The target was an acetyltransferase, or possibly one domain of it, with the sequence MNRPNTLAIIYNKVITIGHSISFLGLKIRGLQGGRDSKVESITCNWPNKLILGYECEIQNGVDFRIWHPFNNESYIKLGNKVFVGHACEFVCNEKILIGNNCLIASKTTFNNTGHEYKINANINQQPITSQAIILEDDVWIGTSCVILQGVTIGTGSIVAAGSVVNKSIPANEVWAGVPARFIKKRI

The starting design was a 63-residue minibinder with the sequence MSFREQLAQFLFEMLVNDPEIRKYYSEEELRSELAKIVDALSDEEIRKIMNILEEIMREDRRR

In silico complex, binder last:
């Protein structure tokens, strides 16, 4: 007679099969790359604008949202061996580039969209602004961060959990806060 | 064979030789547990799975 605790083994393997099927569906819709990657239940409105390197891990609830799919600069590219924790959100109107070996913890938002906000018109009637977001290699983003348009985060840098990054970060530095500011260098 | 039965058979074929499962379950026991799992899925969940598999099969035939 089977023990109740071992039923989880079957359930988890069935779930893994389901994730593989869903990922194949995204690949058929145009998602590029992703060899040897572990991709759970994710969403992407324009899969042909999403490029993955090899050996990535992308957890449940990650959402890739592309606003200008016919603009060649509106796309998302992850390098190799990138980890994206659950429920991260990519709001893309200009390229978002994630370098190799990046660790992006859960519930982090990348948003490279904004609005003009001059005083003489309602904000929702003013033009959208967009600037690329670039993470270089070996960047670690803590849980529940917000990375805003025009930010480049240099190789090996760390953003502490709960930070809002509105300025570019040089290589090998630790930044934290709302808005994020320099704390120390990596040694 | 109903779609639920086909899905249970597909899962069985994918898992029957998994050594971690076979440590605890015979083939007959695994088949029974998979039937229960599939029977517990809602009609909405089944439709979602069907739609994904149909899209995969359509793309495979184009190649």
């Amino acid at each position: 007679m089977n023990r109740p605790n071992t039923l989880a083994i079957i359930y988890n393997k069935v779930i893994t099969i389901g994730h593989s099927i869903s990922f194949l569906g995204l690949k058929i819709r145009g998602l590029q790359g992703g060899r040897d990657s572990k991709v759970e239940s994710i969403t992407c409105n324009w899969p042909n604008k999403l490029i993955l390197g090899y050996e990535c891990e992308i957890q449940n609830g990650v959402d890739f949202r592309i606003w200008h799919p016919f603009n060649n600069e509106s796309y998302i590219k992850l390098g190799n061996k990138v980890f994206v924790g659950h429920a991260c959100e990519f709001v893309c109107n200009e390229k978002i580039l994630i370098g190799n070996n990046c660790l992006i913890a859960s519930k982090t938002t990348f948003n490279n969209t904004g609005h003009e906000y001059k005083i003489n018109a309602n904000i929702n009637q003013q033009p959208i602004t967009s600037q690329a977001i670039i993470l270089e290699d070996d960047v670690w983003i803590g849980t529940s961060c917000v990375i805003l348009q025009g930010v480049t985060i240099g190789t090996g840098s760390i953003v502490a959990a709960g930070s809002v990054v509105n300025k570019s970060i040089p290589a090998n530095e630790v930044w934290a806060g709302v808005p994020a500011r320099f704390i120390k260098k990596r040694i | 064979m109903s779609f639920r039965e086909q899905l249970a058979q597909f899962l069985f074929e994918m898992l029957v030789n998994d050594p971690e499962i076979r440590k605890y379950y015979s083939e007959e026991e695994l088949r029974s547990e998979l039937a229960k799992i599939v029977d517990a899925l809602s009609d909405e969940e089944i439709r979602k799975i069907m739609n994904i598999l149909e899209e995969i099969m359509r793309e495979d035939r184009r190649r």

The site was a largely hydrophobic helical stretch near the target's N-terminus. Binder helices 2 and 3 and the loop between them covered target T6 to K13, helix 1 lay against target K13, V14 and I17, and helix 4 reached target I21, L24 and I28. All structures and binding effects described here were computed, not measured. Each mutant was compared with the parent sequence, the best design up to that point.

## Mutant 1

With D18Q, Y25E and I56V, predicted affinity fell sharply, and no reliable complex emerged. Binder D18 had formed a salt bridge with target K13, Y25 had hydrogen-bonded to target T6 and the L7 backbone, and I56 had contacted target L24. Lost charge pairing or reduced hydrophobic bulk could each have contributed.

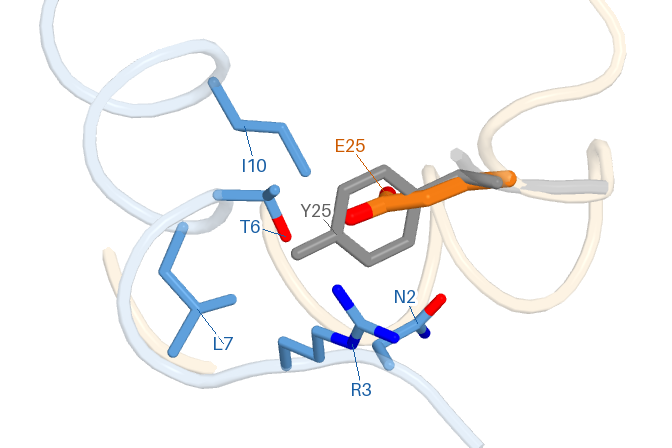
Y25E overlaid on the parent's pose near target T6, L7 and I10, with the old side chain gray, the new one orange and target residues blue. In every panel, a dashed line is a polar contact in that particular model; the discussion ignores those that don't recur across predictions.

## Mutant 2

Incorporating L11E, E29N and L30Y was predicted to reduce affinity greatly, leaving the pose uncertain. Binder L11 had rested on target V14 and I17, and L30 on target I10, while E29 had no steady partner. Burying glutamate against hydrocarbon was plausibly costly, although that substitution was not isolated.

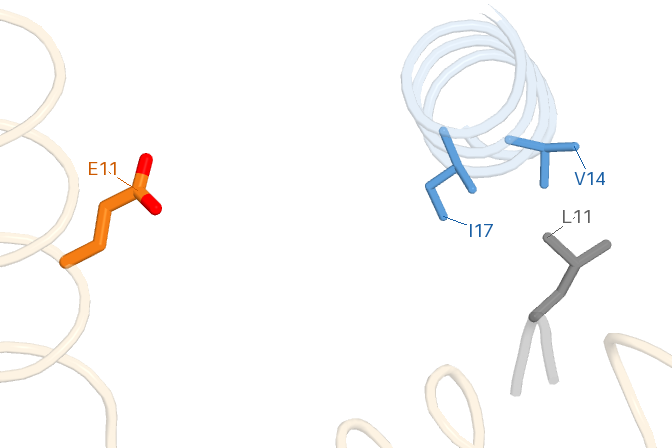
L11E overlaid on the parent's pose beside target V14 and I17.

## Mutant 3

Modeled together, F10A, E20K and E29D appeared to impair binding severely, with no dependable pose. Binder E20 had paired with target K13, which a lysine would probably repel. F10 had only grazed target I17 and I21, but its ring may have supported the binder's fold.

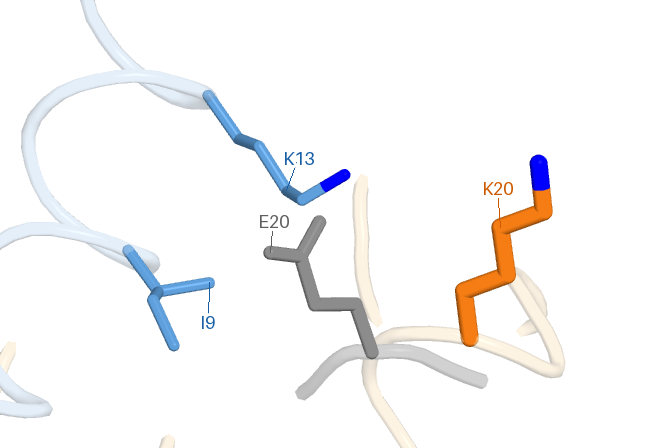
E20K overlaid on the parent's pose beside target I9 and K13.

## Mutant 4

The predicted binding call for Y25F was essentially no change. Phenylalanine lost the hydrogen bonds to target T6 and the L7 backbone but still lay against target T6, L7 and I10, suggesting that the ring mattered more than the hydroxyl. The parent sequence was kept.

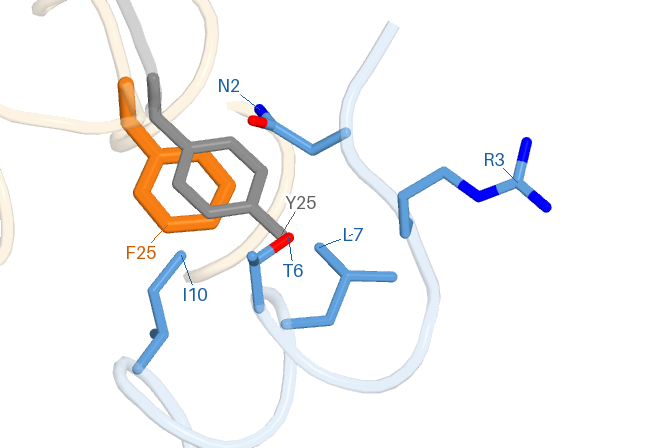
Y25F beside target T6, L7 and I10.

## Mutant 5

With L11Y, I21D and I56L, computed affinity was much diminished and the binder could not be placed reliably. Binder I21 had packed against target I10 and K13, and aspartate may have been too short and polar to replace it. The contacts of binder L11 with target V14 and I17, and of I56 with target L24, could also have suffered.

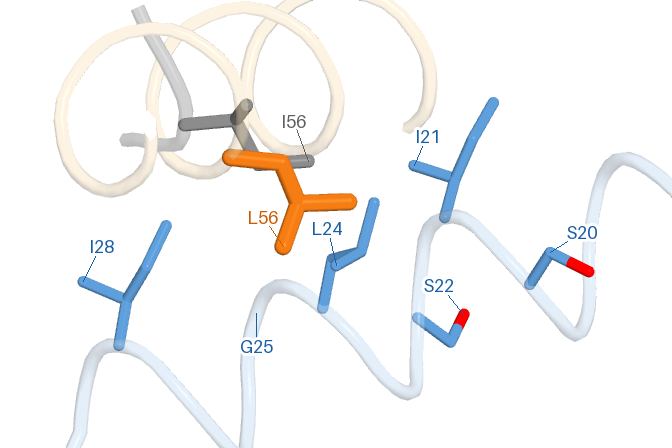
I56L overlaid on the parent's pose near target I21, L24 and I28.

## Mutant 6

Incorporating E59A left predicted affinity about the same, and it was not adopted. Alanine touched target I28 as glutamate had, so the carboxylate apparently offered little to this nonpolar neighbor.

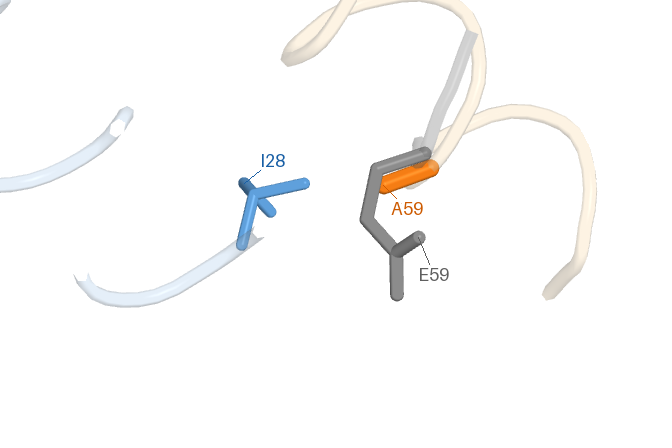
E59A beside target I28.

## Mutant 7

The modeled substitution E29H appeared to impair binding severely, and no convincing pose remained. The parent's contacts did not explain this, since binder E29 had no steady target partner. The result also made the E29 substitutions possible contributors in mutants 2 and 3.

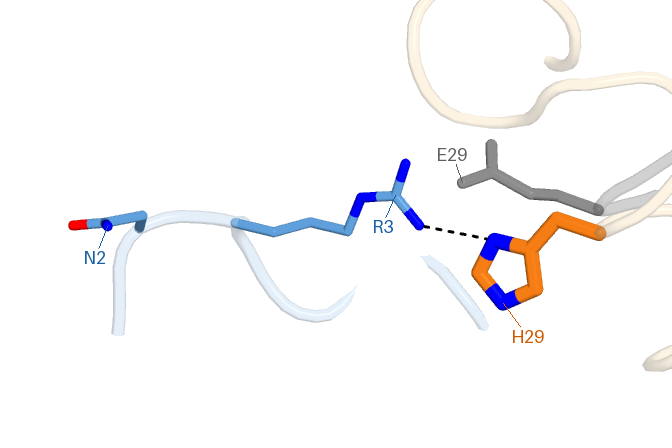
E29H near target N2 and R3.

## Mutant 8

The predicted call for S2T, L7Y and M14Q was a gain, and this mutant became the parent sequence. Unlike leucine, binder Y7 brushed target V14, I17, G18 and I21. Q14 preserved the contact with target I17, and T2 stayed off the interface. Elsewhere, binder I49 reached target I21, and Y25 hydrogen-bonded to the backbone of target R3 instead of L7. The larger ring may have extended the interface, but the substitutions were not separated.

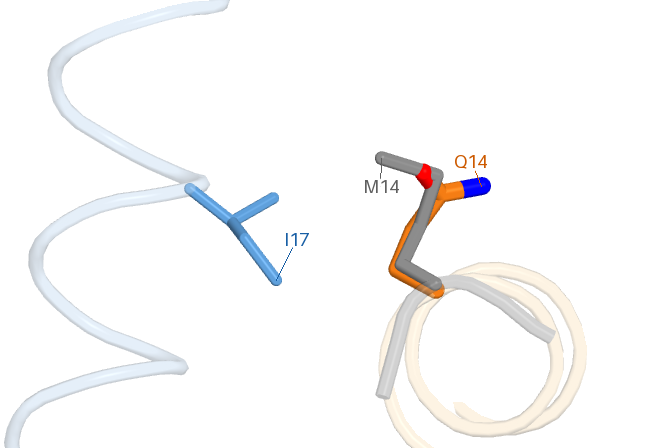
M14Q beside target I17.

## Mutant 9

With L11F, Y25F and I52V, predicted affinity dropped steeply and the pose became uncertain. Y25F alone had been tolerated earlier, so likelier causes were crowding of target V14 and I17 by binder F11, or poorer reach of V52 toward target I21 and G25.

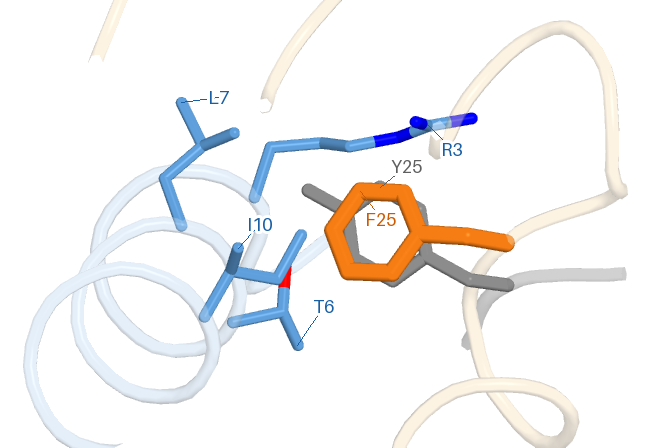
Y25F near target R3, T6, L7 and I10.

## Mutant 10

Incorporating Y7L, Y25F and I52L was predicted to reduce affinity. Restoring leucine removed the light contacts of binder Y7, F25 lacked the hydrogen bond to the target R3 backbone, and L52 kept target I21 but lost G25. Binder I49 also left target I21. Thinner coverage there may have outweighed new packing on target I9 and I10.

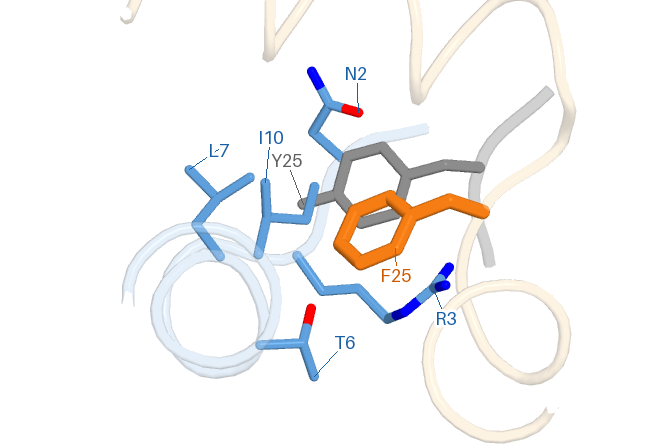
Y25F beside target T6, L7 and I10.

## Mutant 11

In the model, Y25W appeared to leave binding unaffected, and it was not retained. Tryptophan gave up the hydrogen bond to the target R3 backbone and the T6 contact, but packed against target R3, I9 and I10. This position seemed to accept different aromatic rings.

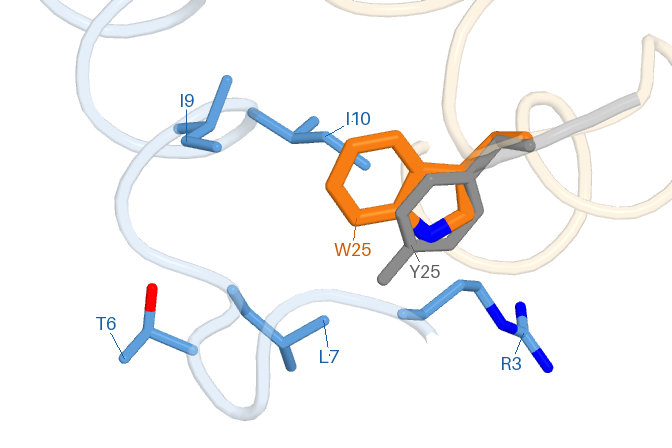
Y25W among target R3, T6, L7, I9 and I10.

## Mutant 12

The computed call for I46V was a gain, and it entered the parent sequence. Neither side chain contacted the target steadily, so the effect was presumably indirect, perhaps through the seating of helix 4. Binder Y24 regained target I9, and the Y25 backbone-directed hydrogen bond returned from target R3 to L7.

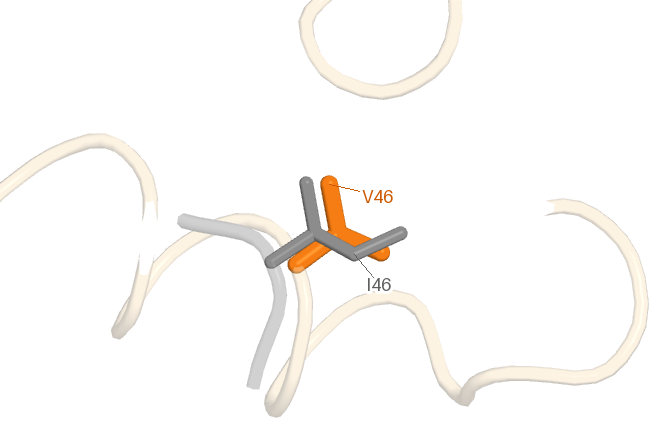
I46V, with no target residue close enough to be drawn.

## Mutant 13

With L11P, L30F and I49V, predicted affinity was greatly diminished and no trustworthy pose was found. Proline probably distorted helix 1 where binder L11 had met target V14 and I17. A bulkier F30 against target I10 and a shorter V49 near target I21 may have added to the loss.

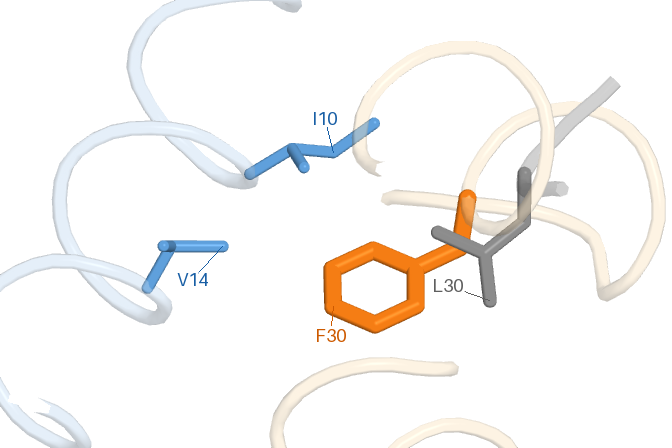
L30F overlaid on the parent's pose beside target I10 and V14.

## Mutant 14

Incorporating I49R and E59M was predicted to boost affinity, and both were carried forward. Binder R49 kept the contact with target I21 and added G18, while M59 grazed target I28, where glutamate no longer made steady contact. Binder Y7 also settled on target I21, and I52 on G25. Arginine's long aliphatic stem may have suited the open surface over glycine, though neither substitution was tested alone.

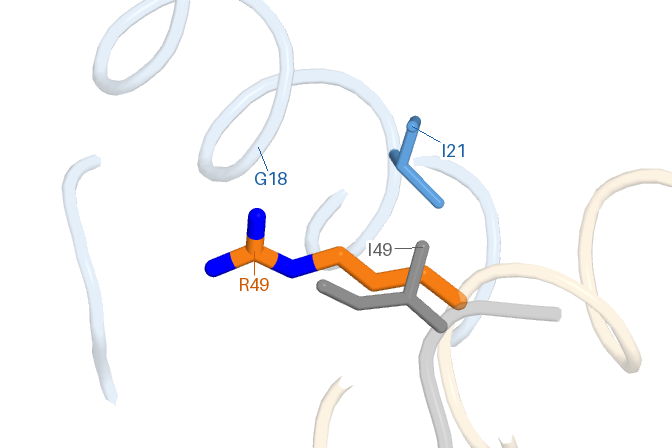
I49R beside target G18 and I21.

## Mutant 15

When Y7F, L11W and E20L were modeled, binding appeared severely impaired, with no reliable placement. Leucine could not preserve the salt bridge from binder E20 to target K13, and tryptophan may have overfilled the space at target V14 and I17. Binder Y7, previously on target I21, lost only its hydroxyl.

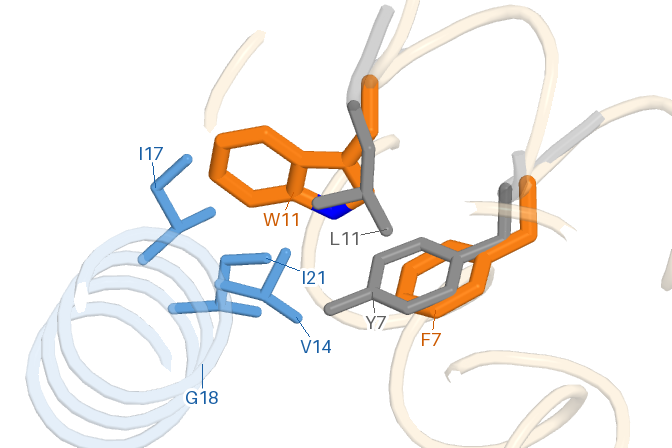
L11W and Y7F overlaid on the parent's pose near target V14, I17, G18 and I21.

## Mutant 16

The predicted call for Y25F in this parent sequence was again no change, and tyrosine was kept. The hydrogen bonds to target T6 and the L7 backbone disappeared, but packing on target T6, L7 and I10 apparently sufficed.

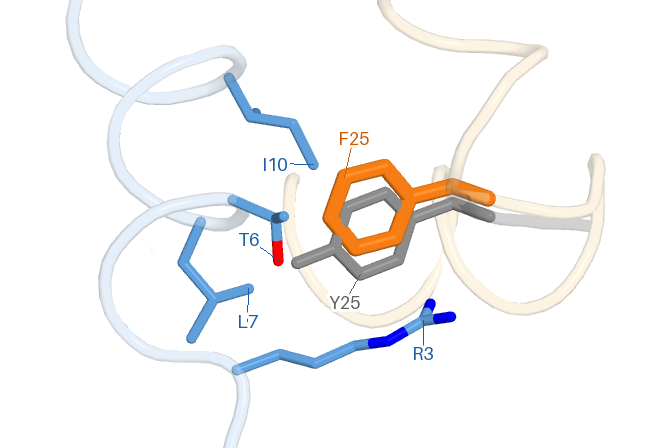
Y25F beside target R3, T6, L7 and I10.

## Mutant 17

With L53V, predicted affinity was retained, and the parent sequence stood. Valine still reached target I21, suggesting that a smaller hydrophobic side chain was adequate.

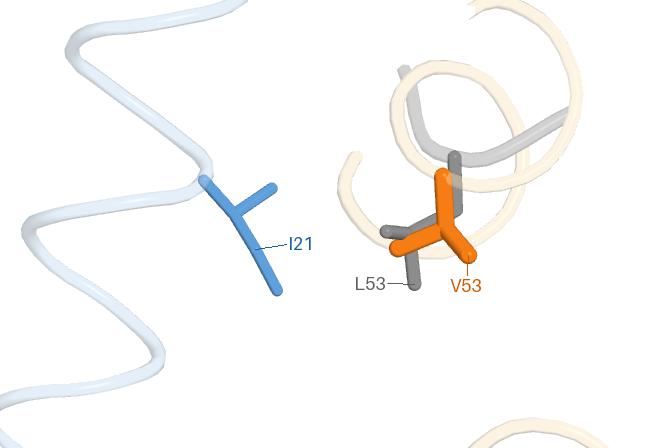
L53V beside target I21.

## The final design and the site's preferences

The best design was mutant 14, carrying S2T, L7Y, M14Q, I46V, I49R and E59M: MTFREQYAQFLFEQLVNDPEIRKYYSEEELRSELAKIVDALSDEEVRKRMNILEEIMRMDRRR

It was predicted to bind far better than the starting design, with a confidently modeled interface. In that complex, binder E29 formed a salt bridge with target R3, a possible reason for its earlier sensitivity.

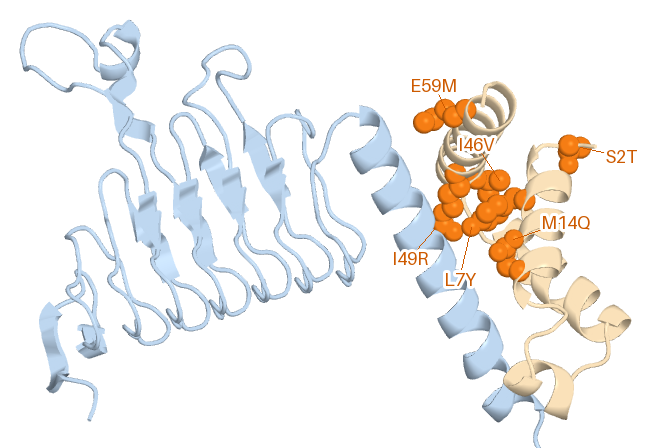
The final complex, with the target pale blue, the binder pale orange and side chains that differ from the start as orange spheres.

Overall, the predictions favored aliphatic residues at binder positions 11, 21 and 30 over target I10, V14 and I17, and acids at 18 and 20 beside target K13, although these were varied only in combinations. They favored glutamate at 29 and an aromatic ring at 25, whose hydroxyl was dispensable. Around target G18, I21 and G25, the best design used binder Y7, R49 and I52, with valine behind the interface at 46. Positions 53 and 59 tolerated smaller side chains. The predictions argued against histidine at 29 and, less directly, against removing the acids near target K13, burying charge on the hydrophobic face, or replacing binder L11 with an aromatic residue or proline.